# Nanobody replacements against the RasGAP SH2 domain

A methionine on a helix offers a flexible, nonpolar side chain in a largely polar binding site. It belongs to the target, the SH2 domain of bovine Ras GTPase-activating protein 1 (RasGAP), and the binder is a 117-residue nanobody. All structures here, and all verdicts on whether binding rises, falls or holds steady, are computed rather than measured.

Target sequence: WFHGKISKQEAYNLLMTVGQACSFLVRPSDNTPGDYSLYFRTSENIQRFKICPTPNNQFMMGGRYYNSIGDIIDHYRKEQIVEGYYLKEPV

Starting nanobody: QLQLVESGGGLVQAGGSMRLSCAASGSISGYVMGWHRQAPGKQRELVAAILDDKPLYDDSVKGRFTISRDNTKNTVYLQMNSLKVEDTAVYYCARSKEEGEWTFGYWGQGTQVTVSS

The predicted pose of the binder on its target:
């Protein structure tokens, strides 16, 4: 699920061509060095969630702190990331 | 309030072509415009979208459908070629809530496309 060398456009293309609803990927943010974005496809939309590194070697997403990006993904496989949707298939 | 009005739907034989149009009551420049479809008993799904001159297609329609836009007419088009029975759906035009975002917030009433075998 981690894509260190793709563009934003390539991320959208992967989610539409290889992915399906509940597909996701993570890539570095274009705008803020050190930040990441989780891209998530629903049936109608493609949503992005900012993942911010913290000074104490954690990651913050949605007001929660995690020890790794993998822990963020594990959390949202079990909890709704948007209403009615869970992370399922990495691309 | 932004309004979107689809036209061009109807009945077509499999293998045929059809062009949908979407007239917007306001500016579409800078927004993501999308074509979505909803088949009976299914969720509405994004099948094609465009930001500026960069189109994006679901795999089920890639190579067969072409999205385009005319910002001077505030109009979006979907050219559908090599139509299949599984393309049968109500097709909705949509605009994103915000410029450059891929969350859609404005929807047309929809136009029926029926592909017969």
């Amino acid at each position: 699920w981690f894509h260190g060398k793709i563009s934003k456009q390539e991320a959208y293309n992967l989610l539409m061509t290889v992915g399906q609803a509940c597909s996701f990927l993570v890539r570095p943010s274009d705008n803020t060095p050190g930040d990441y974005s989780l891209y998530f496809r629903t049936s109608e939309n493609i949503q992005r969630f900012k993942i911010c590194p913290t000074p104490n070697n954690q990651f913050m997403m949605g007001g929660r702190y995690y020890n790794s990006i993998g822990d963020i993904i594990d959390h949202y496989r079990k909890e709704q990331i948007v209403e009615g949707y869970y992370l399922k298939e990495p691309v | 309030q932004l309004q979107l009005v689809e036209s061009g739907g109807g009945l077509v034989q499999a293998g045929g072509s059809m062009r949908l149009s979407c007239a917007a009551s306001g500016s579409i420049s800078g927004y993501v415009m999308g074509w979505h479809r909803q088949a009976p008993g299914k969720q509405r799904e994004l099948v094609a979208a465009i930001l500026d001159d960069k189109p994006l297609y679901d795999d089920s329609v890639k190579g067969r459908f072409t999205i385009s836009r005319d910002n001077t007419k505030n109009t979006v088009y979907l050219q559908m070629n090599s139509l299949k029975v599984e393309d049968t759906a109500v097709y909705y035009c949509a605009r994103s809530k915000e410029e450059g975002e891929w969350t859609f917030g404005y929807w047309g009433q929809g136009t029926q496309v029926t592909v017969s075998s």

Numbering is sequential along each chain and follows no antibody scheme. Residues belong to the nanobody unless marked as the target's.

In the starting model, framework residues H36, R44, L46 and W107 gather around target loop residues S43 and E44. Of the nanobody's variable loops, CDR2 lies along the helix bearing target M16, while CDR3 meets target Y12, N45 and I46. Each trial makes one replacement in the current lead, which at first is this starting design.

## Trial 1: Y57I

What happens when isoleucine replaces the CDR2 tyrosine?

Result: Y57I is predicted to bind far more weakly. Y57 only grazes target M16 and T17, and the variant has no reliable modelled placement. Such light contact hardly explains the loss, so the tyrosine may help shape CDR2.

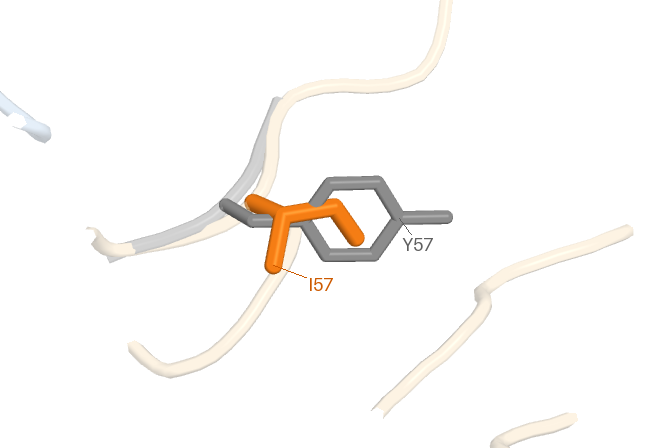
Y57I laid onto the current lead's pose, with the old side chain gray and the new one orange; target residues, blue in other close-ups, are too distant to appear. Dashes in these pictures mark polar contacts in a single prediction; the text counts only contacts that most of the models share.

## Trial 2: F104Y

How does adding a hydroxyl to this CDR3 ring affect the complex?

Result: F104Y is predicted to destabilize it greatly. F104 hydrogen-bonds to target N45 through its backbone, which tyrosine could also do, yet the variant cannot be placed with confidence. The ring's surroundings may not tolerate a polar tip.

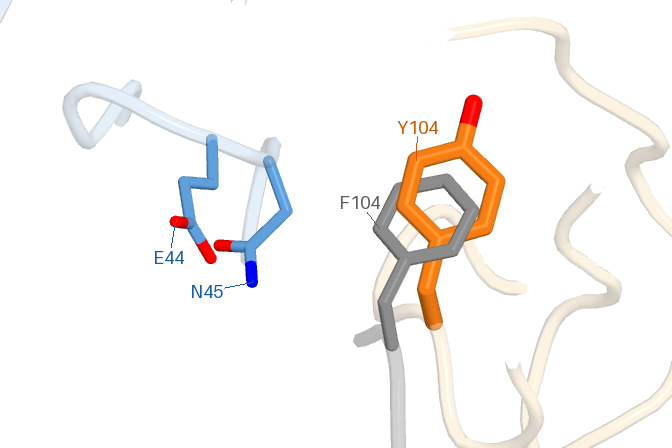
F104Y with target E44 and N45.

## Trial 3: D58G

What follows from removing this acidic CDR2 side chain?

Result: D58G is predicted to bind much more weakly. D58 forms a salt bridge with target R41, whereas the variant's position on the target is uncertain. Glycine removes both charge and bulk and loosens the backbone, so the loss cannot be assigned to charge alone.

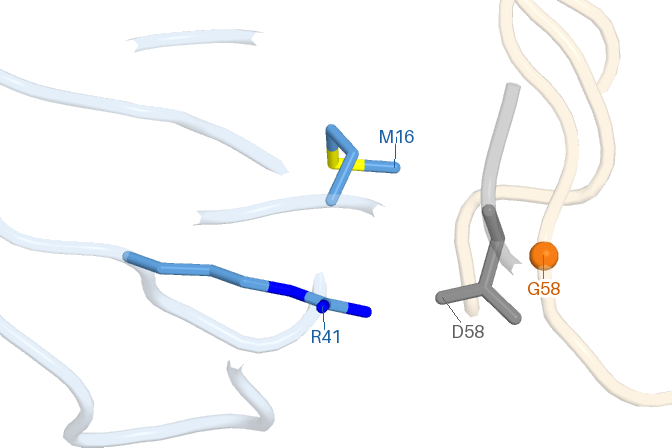
D58G with target M16 and R41.

## Trial 4: P55T

How does threonine compare with proline in CDR2?

Result: P55T is predicted to destabilize the complex severely. P55 just brushes target Q9, and no dependable arrangement emerges with threonine. Proline restricts the backbone, so its likely role is to hold the loop in shape.

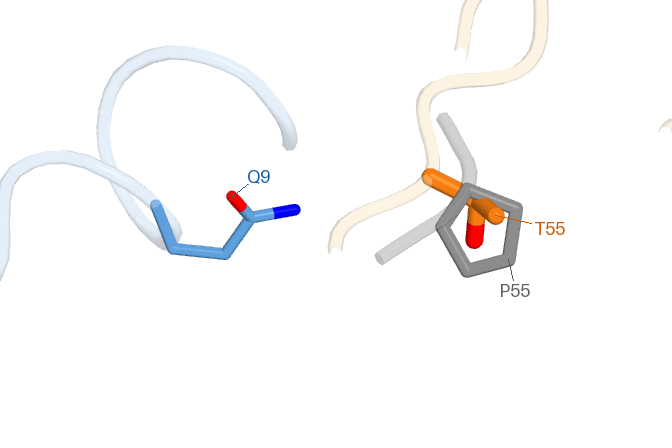
P55T laid onto the current lead's pose, with target Q9.

## Trial 5: T103S

What is the effect of removing a methyl group from CDR3?

Result: The T103S variant is predicted to bind far more weakly. T103 lightly touches target N45 and Q47, while the serine variant's contacts are unresolved. Serine keeps the hydroxyl, which suggests that threonine's branched shape supports the loop.

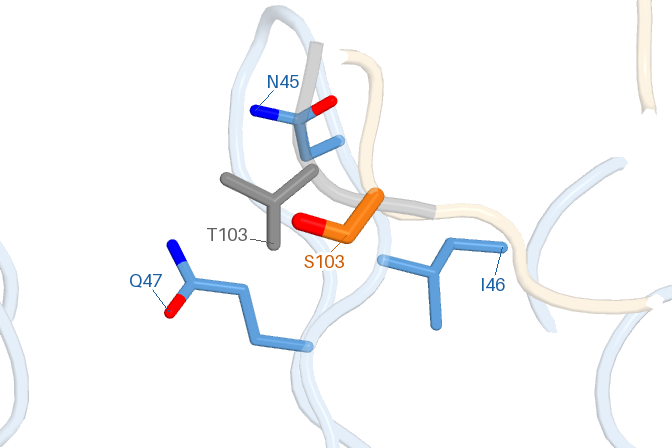
T103S with target N45, I46 and Q47.

## Trial 6: P55L

What does a nonpolar leucine do in place of the CDR2 proline?

Result: P55L is predicted to destabilize the complex greatly. Proline's faint contact with target Q9 gives way to a model with no trustworthy placement. Leucine fares like threonine, pointing toward the missing ring as the cause.

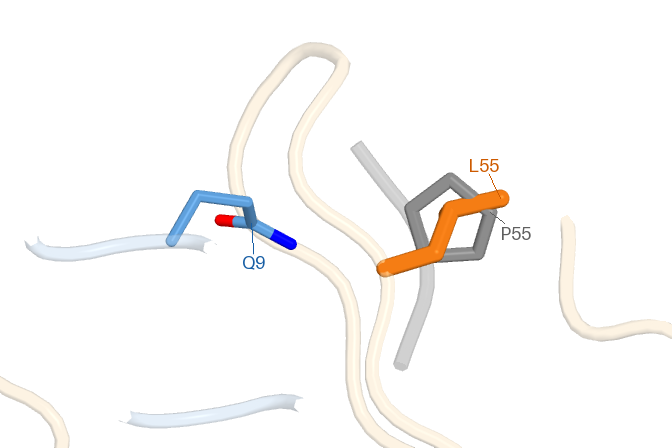
P55L laid onto the current lead's pose, with target Q9.

## Trial 7: G100R

How does CDR3 respond when glycine becomes arginine?

Result: With G100R, the nanobody is predicted to bind much more weakly. G100 skims target R48, and the variant's fit is uncertain. Arginine could bring like charges together or prevent a turn that glycine allows.

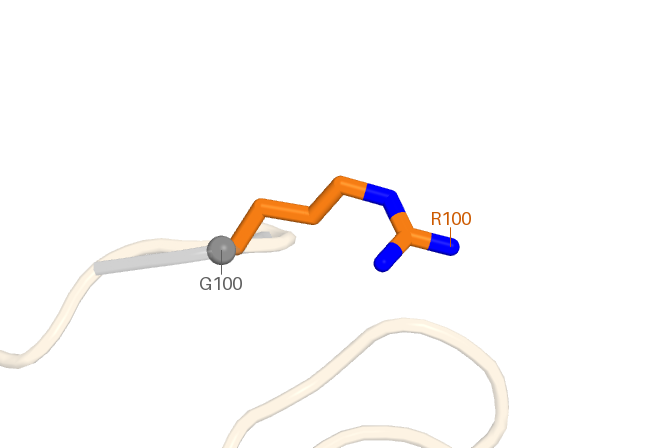
G100R laid onto the current lead's pose, with no target residue near enough to draw.

## Trial 8: W102S

What happens when the CDR3 tryptophan shrinks to serine?

Result: W102S is predicted to destabilize the complex severely. W102 rests against target Y12 and I46 and shares a backbone hydrogen bond with the latter. The variant has no reliable placement, plausibly because serine cannot cover this nonpolar surface.

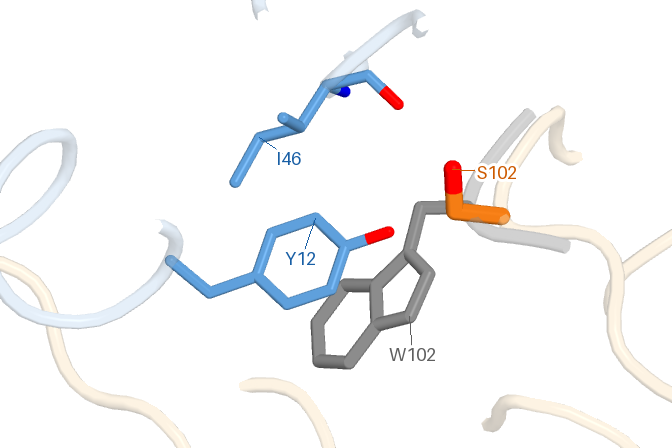
W102S laid onto the current lead's pose, with target Y12 and I46.

## Trial 9: F104M

How does flexible methionine compare with the CDR3 phenylalanine?

Result: F104M is predicted to bind far more weakly, and the starting design remains the current lead. The model is too uncertain to show whether the backbone bond to target N45 survives. Together with F104Y, this suggests a need for a ring without a polar group.

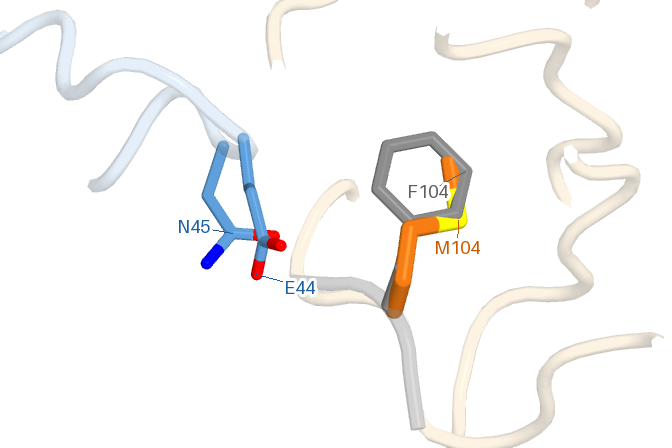
F104M laid onto the current lead's pose, with target E44 and N45.

## Trial 10: V32P

What does a proline do in CDR1?

Result: V32P is predicted to bind more tightly and becomes the current lead. Neither valine nor proline makes lasting contact with the target. Elsewhere, W102 gains a hydrogen bond to target Y12, and T103 settles against target N45. The proline may therefore act indirectly, by influencing how CDR3 sits.

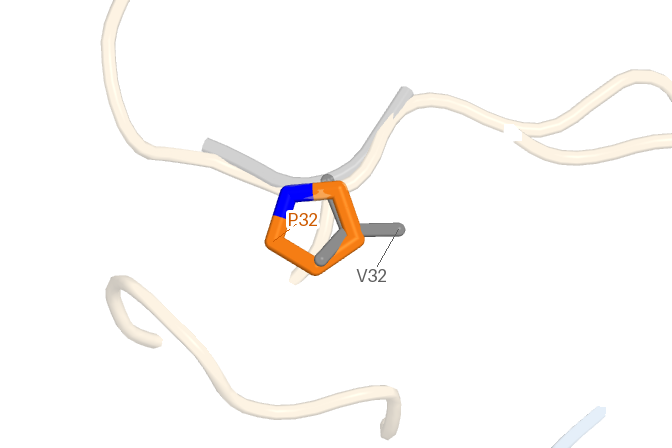
V32P, with no target residue near enough to draw.

## Trial 11: L56A

What follows from trimming this CDR2 leucine to alanine?

Result: L56A is predicted to stabilize the complex and is carried forward with V32P. Leucine lies against target Y12, N13 and M16, while alanine keeps only the latter two. W102 now reaches target M16, and target K8 gains a hydrogen bond from the G100 backbone and a salt bridge from E101.

In exchange, D59 loses its backbone bond to target M16 and its contact with target T17, and W102 loses its hydrogen bond to target Y12. The smaller side chain may give CDR3 room to approach the helix.

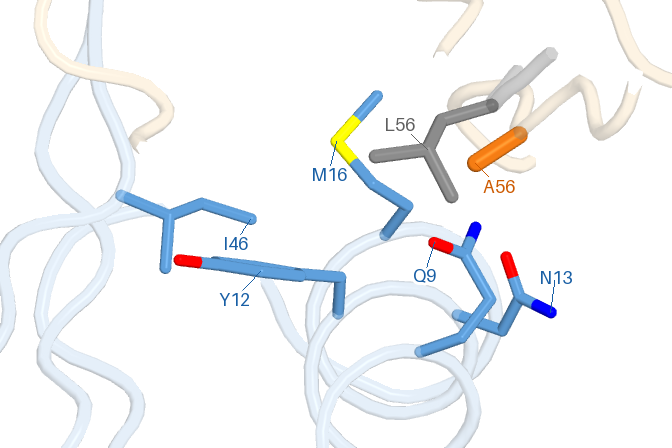
L56A with target Q9, Y12, N13, M16 and I46.

## Trial 12: P55T

How does threonine at position 55 fare alongside V32P and L56A?

Result: P55T is again predicted to bind far more weakly. The proline now grazes target N13, and the variant cannot be positioned reliably. The apparent need for a constrained backbone persists beside the smaller neighbor.

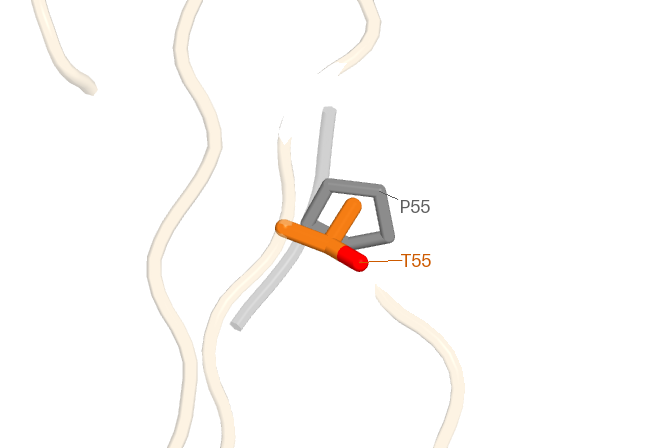
P55T laid onto the current lead's pose, with no target residue close enough to show.

## Trial 13: Y57W

What does a larger aromatic side chain do at this CDR2 position?

Result: Y57W is predicted to destabilize the complex greatly. Tyrosine's contact with target M16 and T17 is marginal, and tryptophan yields no credible arrangement. Aromatic character alone seems insufficient to replace tyrosine.

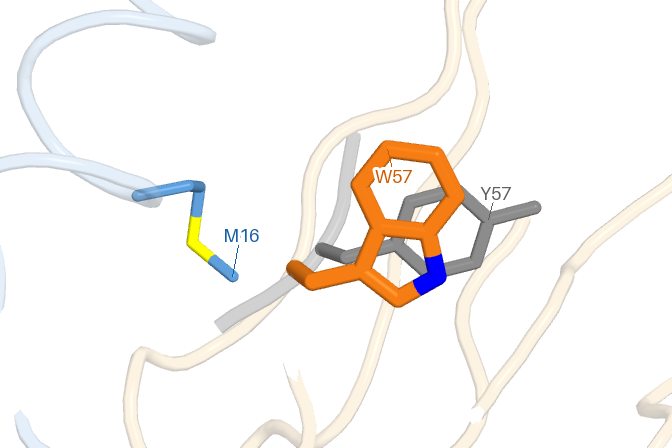
Y57W with target M16.

## Trial 14: W102D

What happens when aspartate takes the CDR3 tryptophan's place?

Result: W102D is predicted to bind much more weakly. In the current lead, W102 covers target Y12, M16 and I46, but the variant's contacts cannot be established. Like serine, aspartate is probably too small and polar for this patch.

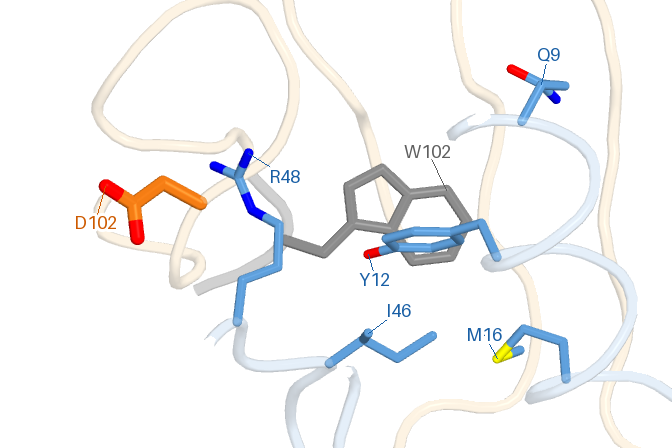
W102D with target Q9, Y12, M16, I46 and R48.

## Trial 15: D58Y

How does tyrosine compare with aspartate at position 58?

Result: D58Y is predicted to bind more weakly. The salt bridge with target R41 is replaced by packing against that arginine. A ring can lie along an arginine, but here the bulkier residue seems a poorer fit.

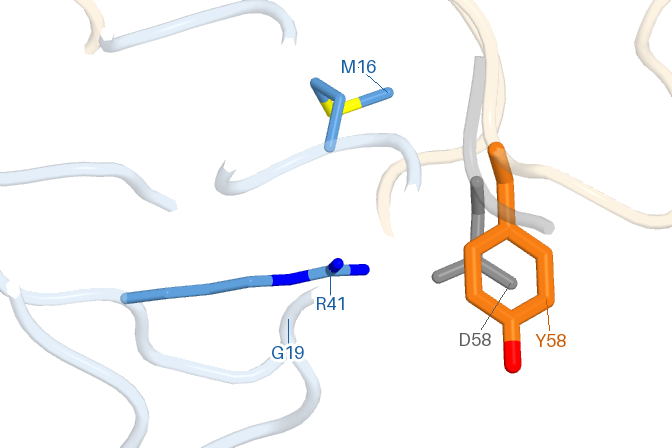
D58Y with target M16, G19 and R41.

## Trial 16: P55H

What is the effect of histidine in place of the CDR2 proline?

Result: P55H is predicted to destabilize the complex severely. Proline scarcely meets target N13, and the histidine variant has no dependable placement. Threonine, leucine and histidine differ widely, but all lack proline's backbone constraint, the likeliest shared cause.

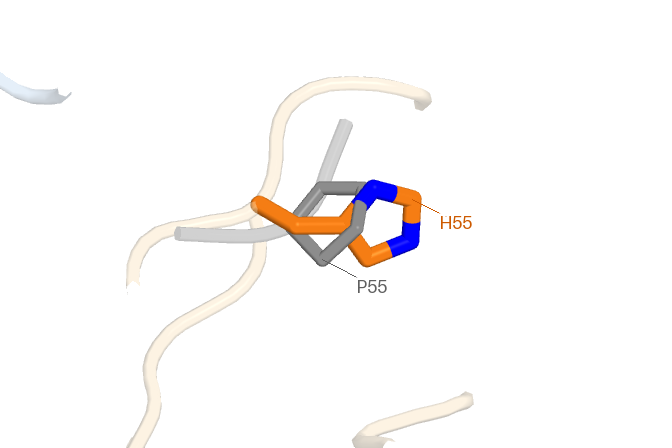
P55H laid onto the current lead's pose, with no target residue within drawing range.

## Trial 17: D58Q

What does neutral, polar glutamine do at position 58?

Result: D58Q is predicted to leave binding about unchanged, and the current lead keeps aspartate. Glutamine only brushes target M16 and R41, giving up the salt bridge. E101 also loses its bridge to target K8, while D59 regains contact with target T17. Charge at position 58 thus appears dispensable, and a preference for a medium-sized polar side chain would fit all three replacements.

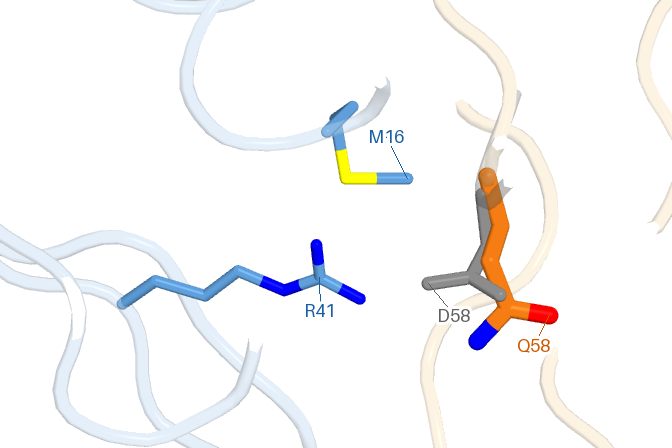
D58Q with target M16 and R41.

## Trial 18: Y57K

How does lysine fare in place of the CDR2 tyrosine?

Result: Y57K is predicted to bind far more weakly. Tyrosine's glancing contacts with target M16 and T17 give way to an uncertain placement. Since isoleucine and tryptophan fare similarly, tyrosine's particular shape may matter within the nanobody.

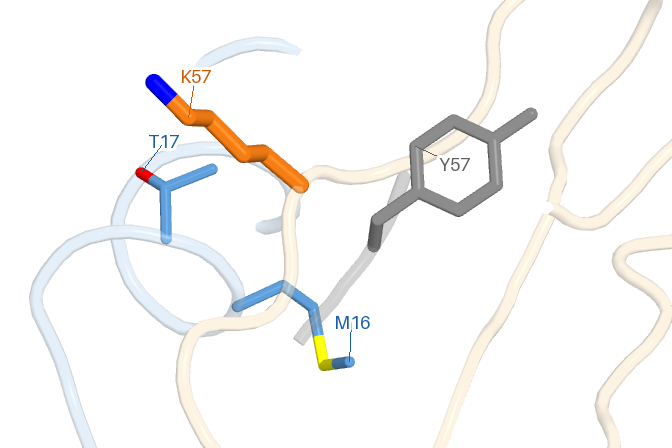
Y57K with target M16 and T17.

## Trial 19: L51D

What happens when a CDR2 leucine becomes aspartate?

Result: L51D is predicted to bind far more tightly and joins the current lead. Both residues only graze target Q9. Elsewhere, A56 loses contact with target N13, and E101 loses its salt bridge to target K8. These contacts do not explain the gain, though aspartate might favor a useful loop shape.

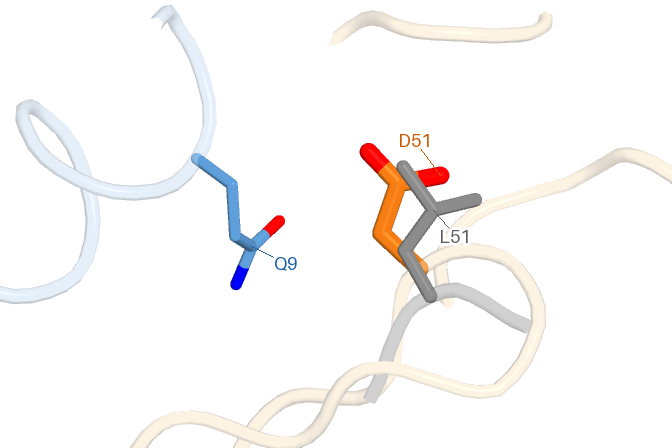
L51D with target Q9.

## The resulting design: V32P/L51D/L56A

The best design overall carries V32P/L51D/L56A and is predicted to bind far more tightly than the start.

Final nanobody: QLQLVESGGGLVQAGGSMRLSCAASGSISGYPMGWHRQAPGKQRELVAAIDDDKPAYDDSVKGRFTISRDNTKNTVYLQMNSLKVEDTAVYYCARSKEEGEWTFGYWGQGTQVTVSS

Its interface is modelled with confidence. In this model, E101 pairs with target R48, Q43 rests against target S43, and K62 meets target T17. D59 shows its original contacts with target M16 and T17.

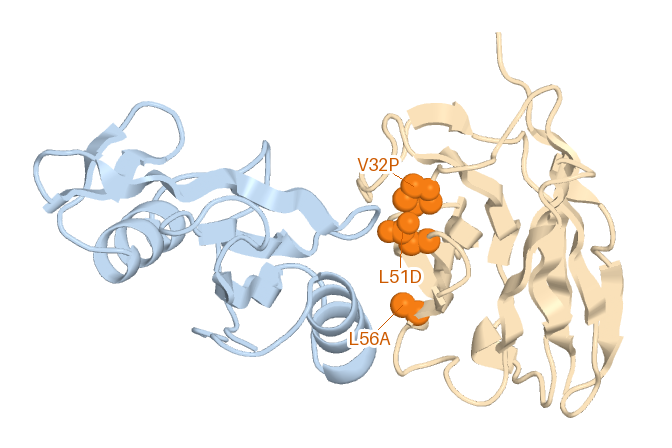
The whole final complex, with the target pale blue, the nanobody pale orange and the side chains of V32P/L51D/L56A as orange spheres.

## What does this target want from a binder?

The predictions favor a large aromatic residue, W102, over target Y12, M16 and I46, together with a small one, A56, against target M16. CDR3 adds backbone hydrogen bonds from G100, W102 and F104 to target K8, I46 and N45, respectively. Opposite target R41, position 58 does about equally well with aspartate or glutamine. Framework residues H36, R44, L46 and W107 hold the loop around target E44 in both the starting and final models, although no trial tests them.

The predictions also favor particular residues that make little or no contact: proline at 32 and 55, aspartate at 51 and tyrosine at 57. These may work by shaping the loops.

The replacements to avoid, by the same predictions, are small polar residues at 102, arginine at 100, serine at 103, tyrosine or methionine at 104, glycine or tyrosine at 58, and all those tried at 55 and 57. Against this target, light contact in a model does not mean that a residue is free to change.